Student: Which surface of the target, the phenylacetate-CoA oxygenase subunit PaaC, does this 71-residue minibinder cover?

Target: MSDASDDHVYLSLADGQEDGDAQWAFGTGFEDPLHGVDQSVRPGTDTAALTACLLALGDDALVGAQRLAQWCTRAPELEEEVALANIGLDLLGQARLLYARCGQVDGTGRSEDAYAYFRDPAEFRNVRLTELPNGDFAFSVTRLLALSAWRLALFGQLASAADPVLAAVAAKGVPELTYHRQFAAEWAIRLGDGTEESHRRMRAAVDAVAPWLDELFADGLFTGHPEFAVDMAAVREETEAVLRQVLTAAGLDRPEDRPAPDPMDPAPSGAEGGRPHGGGRTGEHTEHLAPLLAELQSVARAHPEATW

Starting binder: MKRISQIVSFFIYIFNRIIERYLEAKDPEERRRAIKLLKSLLKLFDQFSPEDQDVIIKQVEEYIERKMEKR

Co-folded model of the target and the binder:
Amino acid sequence: MSDASDDHVYLSLADGQEDGDAQWAFGTGFEDPLHGVDQSVRPGTDTAALTACLLALGDDALVGAQRLAQWCTRAPELEEEVALANIGLDLLGQARLLYARCGQVDGTGRSEDAYAYFRDPAEFRNVRLTELPNGDFAFSVTRLLALSAWRLALFGQLASAADPVLAAVAAKGVPELTYHRQFAAEWAIRLGDGTEESHRRMRAAVDAVAPWLDELFADGLFTGHPEFAVDMAAVREETEAVLRQVLTAAGLDRPEDRPAPDPMDPAPSGAEGGRPHGGGRTGEHTEHLAPLLAELQSVARAHPEATW
Amino acid sequence: MKRISQIVSFFIYIFNRIIERYLEAKDPEERRRAIKLLKSLLKLFDQFSPEDQDVIIKQVEEYIERKMEKR
Repeated sequence: MSDASDDHVYLSLADGQEDGDAQWAFGTGFEDPLHGVDQSVRPGTDTAALTACLLALGDDALVGAQRLAQWCTRAPELEEEVALANIGLDLLGQARLLYARCGQVDGTGRSEDAYAYFRDPAEFRNVRLTELPNGDFAFSVTRLLALSAWRLALFGQLASAADPVLAAVAAKGVPELTYHRQFAAEWAIRLGDGTEESHRRMRAAVDAVAPWLDELFADGLFTGHPEFAVDMAAVREETEAVLRQVLTAAGLDRPEDRPAPDPMDPAPSGAEGGRPHGGGRTGEHTEHLAPLLAELQSVARAHPEATW
Repeated sequence: MKRISQIVSFFIYIFNRIIERYLEAKDPEERRRAIKLLKSLLKLFDQFSPEDQDVIIKQVEEYIERKMEKR
């Protein structure tokens, strides 16, 4: 529980907390967070299943981080701009570790940067929710709440994964995701209990996000593998309980009459190319992914000779 | 040979968005906000390695040159 002063609760994350997290998570991004972890690949590992899991979680984080970075200069206040960017940096740190493990597990030895910058959209395995345009702040807050609640519930179980690197990434990610979820929950409540307009926007945001949630809980990727033991029904139950609790506190405890919209029907705001057949876990993305990847990959692809 | 890391690329992206906001600002308060954000971000610059600092400088200079050519 944070006891930060009333004056600078979120700005103190940038200023008063710079000795730790305000160092822009450089400690987590530049240090070896896997120190002491046995990074060999266990005999008998289903390397295809482990690689698919790592890649999907890395892609969710990378794509989500880029959408958060786009809020810089556009969020309601300075402290939110810094906080969203720091959340994005946490997710980048997770993506780097997950991608590096992919190269170890699949035997290619490729670096985390190869996965981040030199794959085309069809090779990405992020869920489609992560790639949708940011919309208004209410949409992005609602998306962050859903994604962080889901990812936290999943990482809580993956901390016990048989693969020691995946388990360590998950364990270190839990406190990060706890903060991400709390940040999004507090904003969802503030917007829902704010003005009539902010409440209306939150209602619309909940309705717009809802069709994309089932993709998070697709089973075939995270269950039934000796490398990790995920109870996806429990992940869904925990995620949905958090969402209900937060939405109730925000005065939004029941999306009006659309609790389970058909994801095959009208695309949510800005997602017209998004068809749910197979989804992002199988490389079928909305029209929004390709421009986003072009943006985040542009510098690295313009200078592939590694003179940097 | 060094590639641009995800962290460095993220920093460059954020920096360039702040610059764009400053250049497109329509009033002094928007410019002041952009400057405050830039100052906060620049506190982190010294924490990068010298090699990463050189990459950041080069990429930001290229971005600024492109924006100024279009103006």

Tutor: A stretch of helices and loops, where a hydrophobic patch is bordered by charged residues. The binder's first helix makes much of the contact. Every structure and binding effect here is computed, not measured.

Student: Suppose binder Met1 to Asp and Lys2 to Leu are present. Is the mutant a poorer binder?

Tutor: No, it is predicted to be about as good. In the binder's opening loop, Asp1 gives up methionine's contact with target Glu305 and Ala306. Leu2 meets target His303 and Ala306 and forms a backbone hydrogen bond with Thr307, so loss and gain may cancel. The parent sequence, our best so far, stays unchanged.

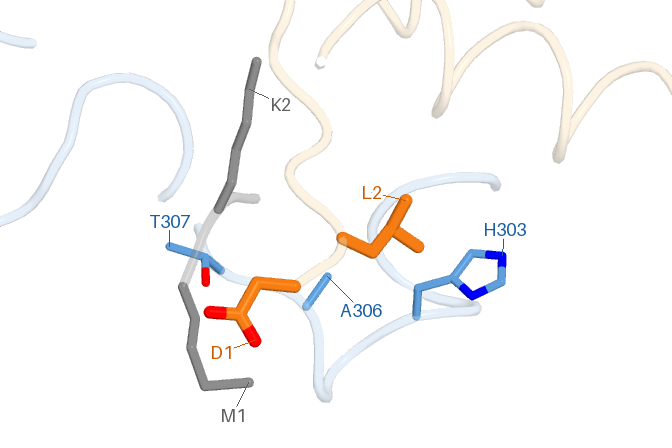
Met1 to Asp and Lys2 to Leu near target His303, Ala306 and Thr307, with the old binder overlaid on the new pose, old side chains gray, new ones orange and target residues blue. Each close-up shows one of several predicted models, with close polar atoms joined by dashes; the text follows the consensus of the predictions, so the two can differ.

Student: How does Lys2 to Gly affect the thermodynamic favourability of binding?

Tutor: It is essentially unaffected in the prediction. Lysine only grazes the target's tail, and glycine only grazes target Asp113 and Trp308, so there seems little to lose.

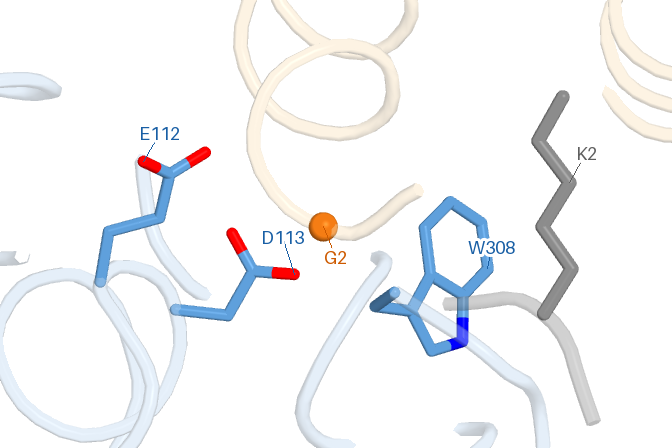
Lys2 to Gly, with the binders overlaid, near target Glu112, Asp113 and Trp308.

Student: Is swapping in Gln47 to Gly an upgrade for binding?

Tutor: No, the prediction is more of a wash. The binder's second helix loses a contact with target Gln23, apparently a dispensable one.

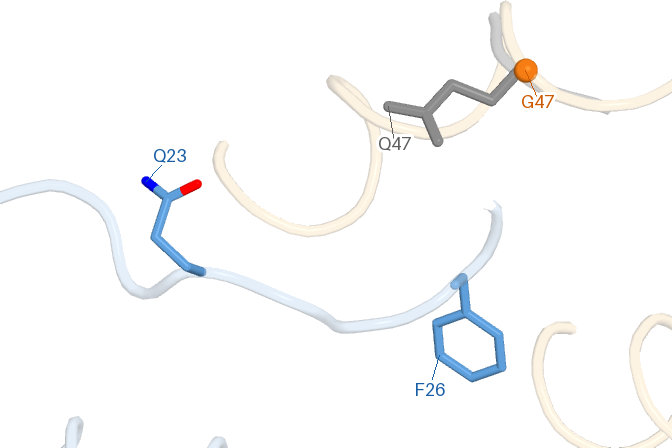
Gln47 to Gly near target Gln23 and Phe26.

Student: Are Ile18 to Val and Arg21 to Lys together expected to enhance or reduce affinity?

Tutor: They are expected to do neither. On the first helix, the shorter valine loosens contact with target Cys72, while lysine keeps arginine's charge and its place against target Thr73.

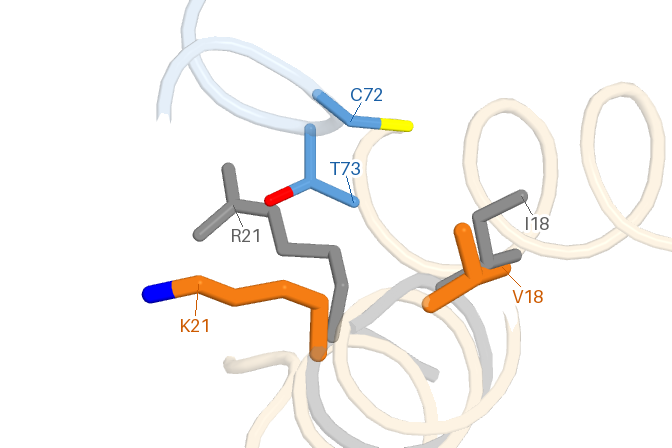
Ile18 to Val and Arg21 to Lys beside target Cys72 and Thr73.

Student: If Lys58 to Leu goes in, is the complex more or less stable?

Tutor: About equally stable, as modelled. Neither side chain at this third-helix position holds a lasting contact with the target.

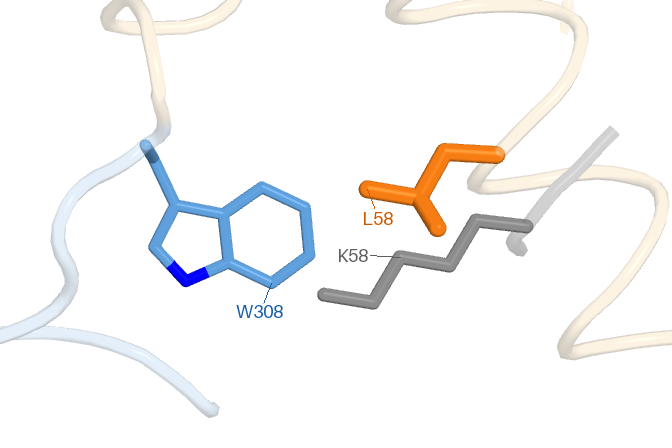
Lys58 to Leu, shown with target Trp308.

Student: Does Arg3 to Leu make a poorer binder?

Tutor: No, predicted binding is much as before. This loop arginine only brushes target Ser111 and Asp113, and leucine is similarly tentative with Asp113 and Phe118.

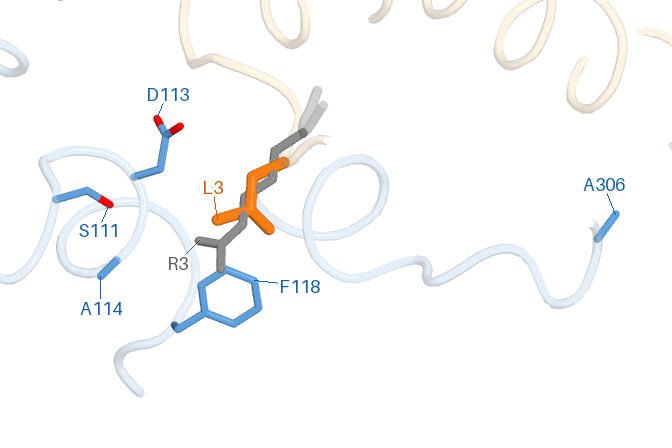
Arg3 to Leu near target Ser111, Asp113 and Phe118.

Student: What does Met1 to Asn do to the favourability of binding?

Tutor: The computed favourability hardly moves. Contact with target Glu305 and Ala306 gives way to a faint touch on Thr307, suggesting that the methionine contributes little.

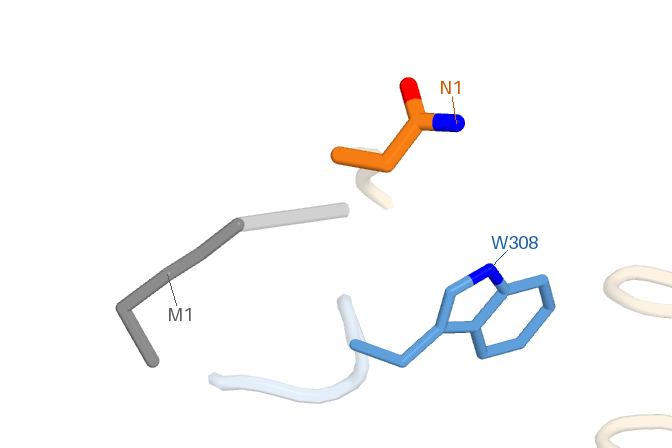
Met1 to Asn, with the binders overlaid, near target Trp308.

Student: Suppose someone swaps in Tyr13 to His. Is that an upgrade?

Tutor: No, a predicted downgrade. Tyr13, on the first helix, rests against target Ala69 and hydrogen-bonds to Glu295. The shorter histidine may be unable to do both, but its placement is too uncertain to say. The starting design remains the parent sequence.

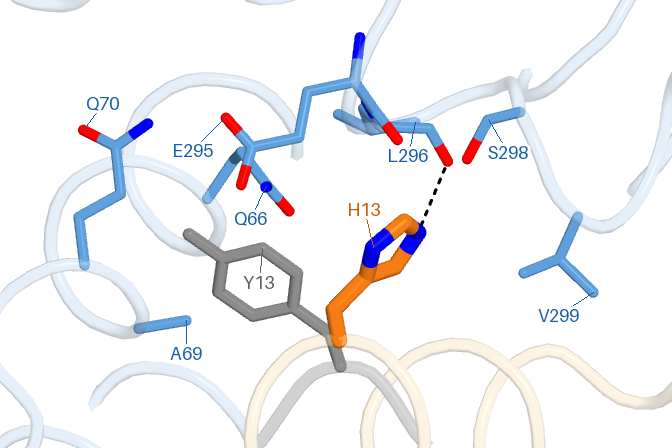
Tyr13 to His among target Gln66, Ala69, Gln70 and Glu295.

Student: Should Met1 to Gly enhance affinity or reduce it?

Tutor: Neither is expected. Methionine's packing disappears, and glycine makes a backbone hydrogen bond to target Thr307. Again, this side chain looks optional.

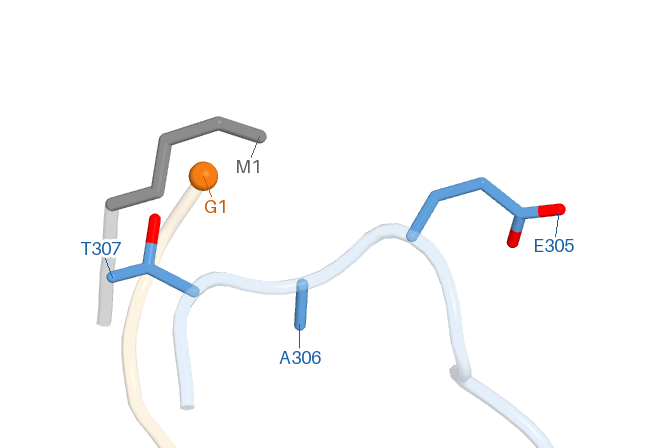
Met1 to Gly near target Glu305, Ala306 and Thr307.

Student: With Gln6 to Met, is the complex more or less stable?

Tutor: Far more stable, by prediction. Gln6, on the first helix, lies against target Leu92, Arg96, Ala116 and Tyr117. Methionine keeps those neighbours and also reaches Ala95, Tyr99 and Glu112. Its flexible, nonpolar chain probably fills this pocket better, without the cost of burying a polar amide. This mutant becomes the parent sequence.

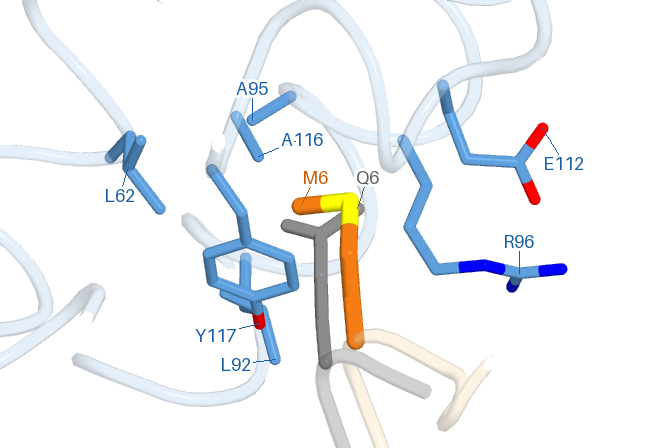
Gln6 to Met among target Leu92, Ala95, Arg96, Glu112, Ala116 and Tyr117.

Student: Suppose Arg3 to Tyr and Gln59 to Asn are added. Is binding poorer?

Tutor: No, it is modelled as about the same. In the new parent sequence, Arg3 forms a salt bridge with target Asp113; tyrosine trades that for packing against Asp113, Ala114 and Phe118. On the third helix, the shorter Asn59 loses a hydrogen bond to target His303 and scarcely reaches Val299. These effects may offset each other, and neither replacement is kept.

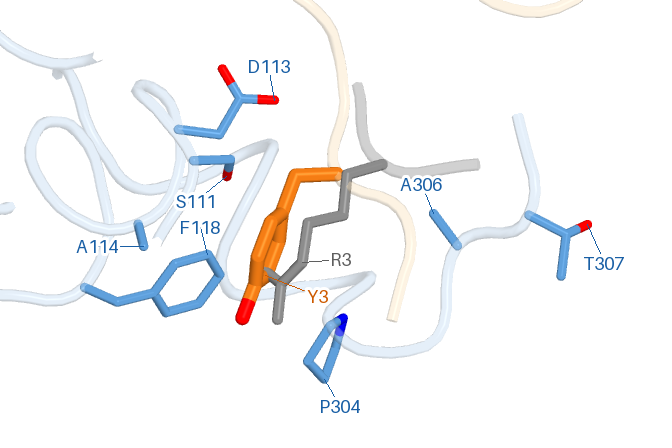
Arg3 to Tyr near target Asp113, Ala114 and Phe118.

Student: How is the favourability of binding affected by Phe10 to Tyr?

Tutor: It is predicted to go up. This first-helix ring stays nestled among target Phe26, Ala65, Ala69, Gly88, Leu89 and Leu92, and tyrosine adds a hydrogen bond to the backbone of Ala85. A buried hydroxyl needs a partner, and finding one without sacrificing packing probably explains the gain. Tyr10 joins the parent sequence.

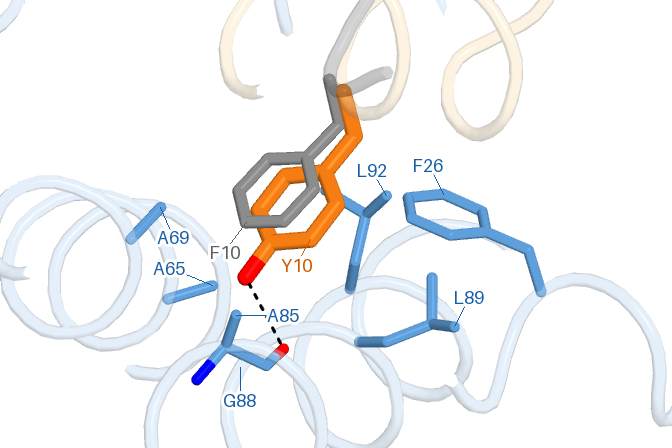
Phe10 to Tyr among target Phe26, Ala65, Ala85, Leu89 and Leu92.

Student: Would Arg33 to Phe with Phe48 to Met be an upgrade?

Tutor: No, a downgrade in predicted binding. On the second helix, Phe33 touches target Pro76, Leu78, Glu79 and Glu81 but cannot keep arginine's salt bridge to Glu81. In a binder loop, Met48 loses a light touch on target Phe26. Removing a positive charge beside acidic residues is a plausible cause, though the two replacements cannot be separated. Both are dropped.

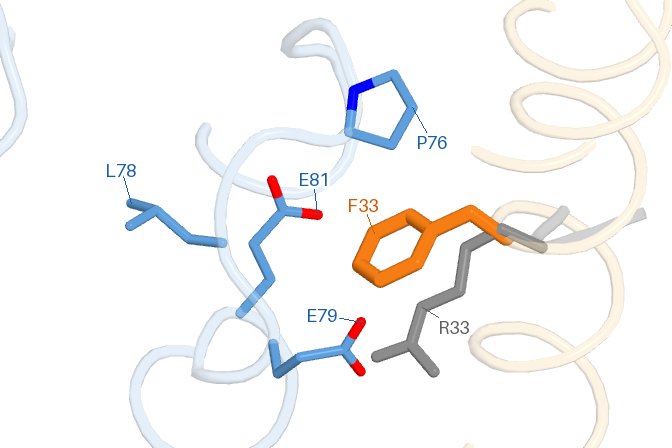
Arg33 to Phe beside target Pro76, Leu78, Glu79 and Glu81.

Student: Is Ser9 to Leu with Phe11 to Tyr expected to be affinity-enhancing or affinity-reducing?

Tutor: It is expected to be enhancing. Both sit on the first helix. Leucine retains serine's contact with target Tyr117 and extends to Val299, while Tyr11 leans on target Phe26 as phenylalanine does. The added hydrophobic contact may help, but the credit belongs to the pair, and both enter the parent sequence.

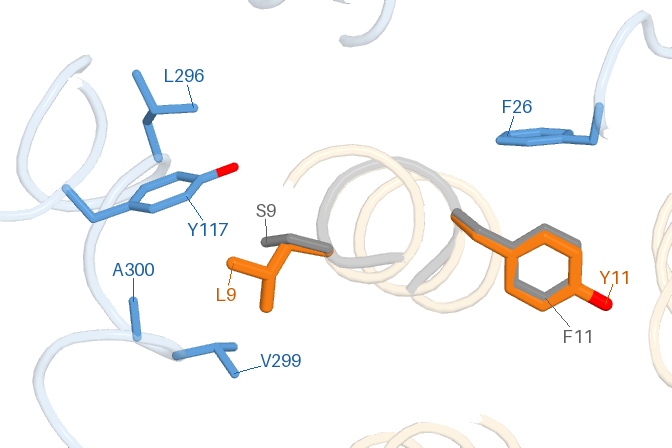
Ser9 to Leu and Phe11 to Tyr near target Phe26, Tyr117 and Val299.

Student: If Leu38 to Tyr goes in, is the complex more or less stable?

Tutor: Less stable, in the prediction, so leucine stays. Neither residue at this second-helix position steadily touches the target, so direct contacts don't explain it. Elsewhere, binder Tyr10 loses a hydrogen bond to the backbone of target Leu89, and binder Arg17 shifts from target Cys72 and Thr73 to Gln70. Perhaps the larger ring alters how the binder's helices sit.

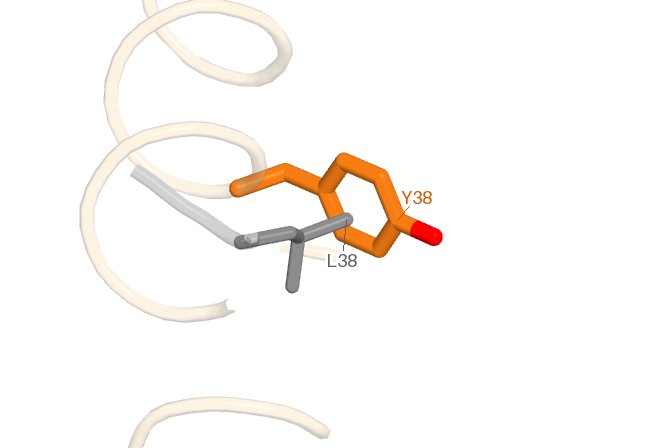
Leu38 to Tyr, with no target residue close enough to draw.

Student: Which design comes out best overall?

Tutor: The one carrying Gln6 to Met, Ser9 to Leu, Phe10 to Tyr and Phe11 to Tyr. It is predicted to bind far better than the start, with a confidently modelled interface.

Final binder: MKRISMIVLYYIYIFNRIIERYLEAKDPEERRRAIKLLKSLLKLFDQFSPEDQDVIIKQVEEYIERKMEKR

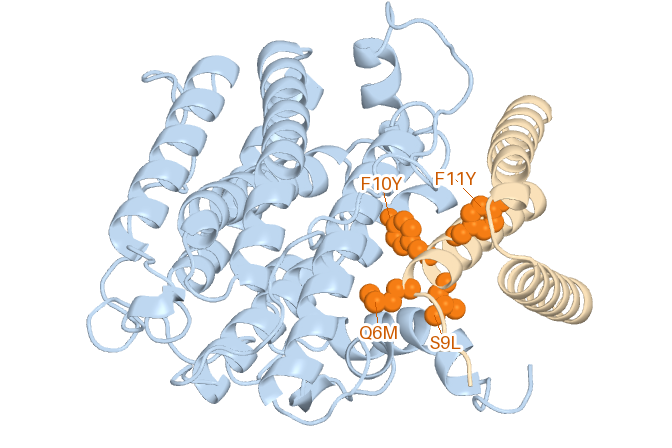
The final complex, with the target pale blue, the binder pale orange and side chains that differ from the start as orange spheres.

Student: So what does this target want from a binder?

Tutor: The predictions favour a closely fitted first helix. They prefer methionine at binder position 6, in the pocket by target Leu92 and Tyr117, and tyrosines at 10 and 13, which combine packing with hydrogen bonds to the target's Ala85 backbone and Glu295, respectively. Leu9 and Tyr11 are favoured as a pair. The second helix lends support, with Leu44 against target Trp24 and Phe26, and Arg33 paired with target Glu81.

The replacements in the binder's opening loop, or at positions 47 and 58, make little predicted difference. The predictions argue against histidine at 13, against Phe33 combined with Met48, and against tyrosine at 38, even though that position lies outside the interface.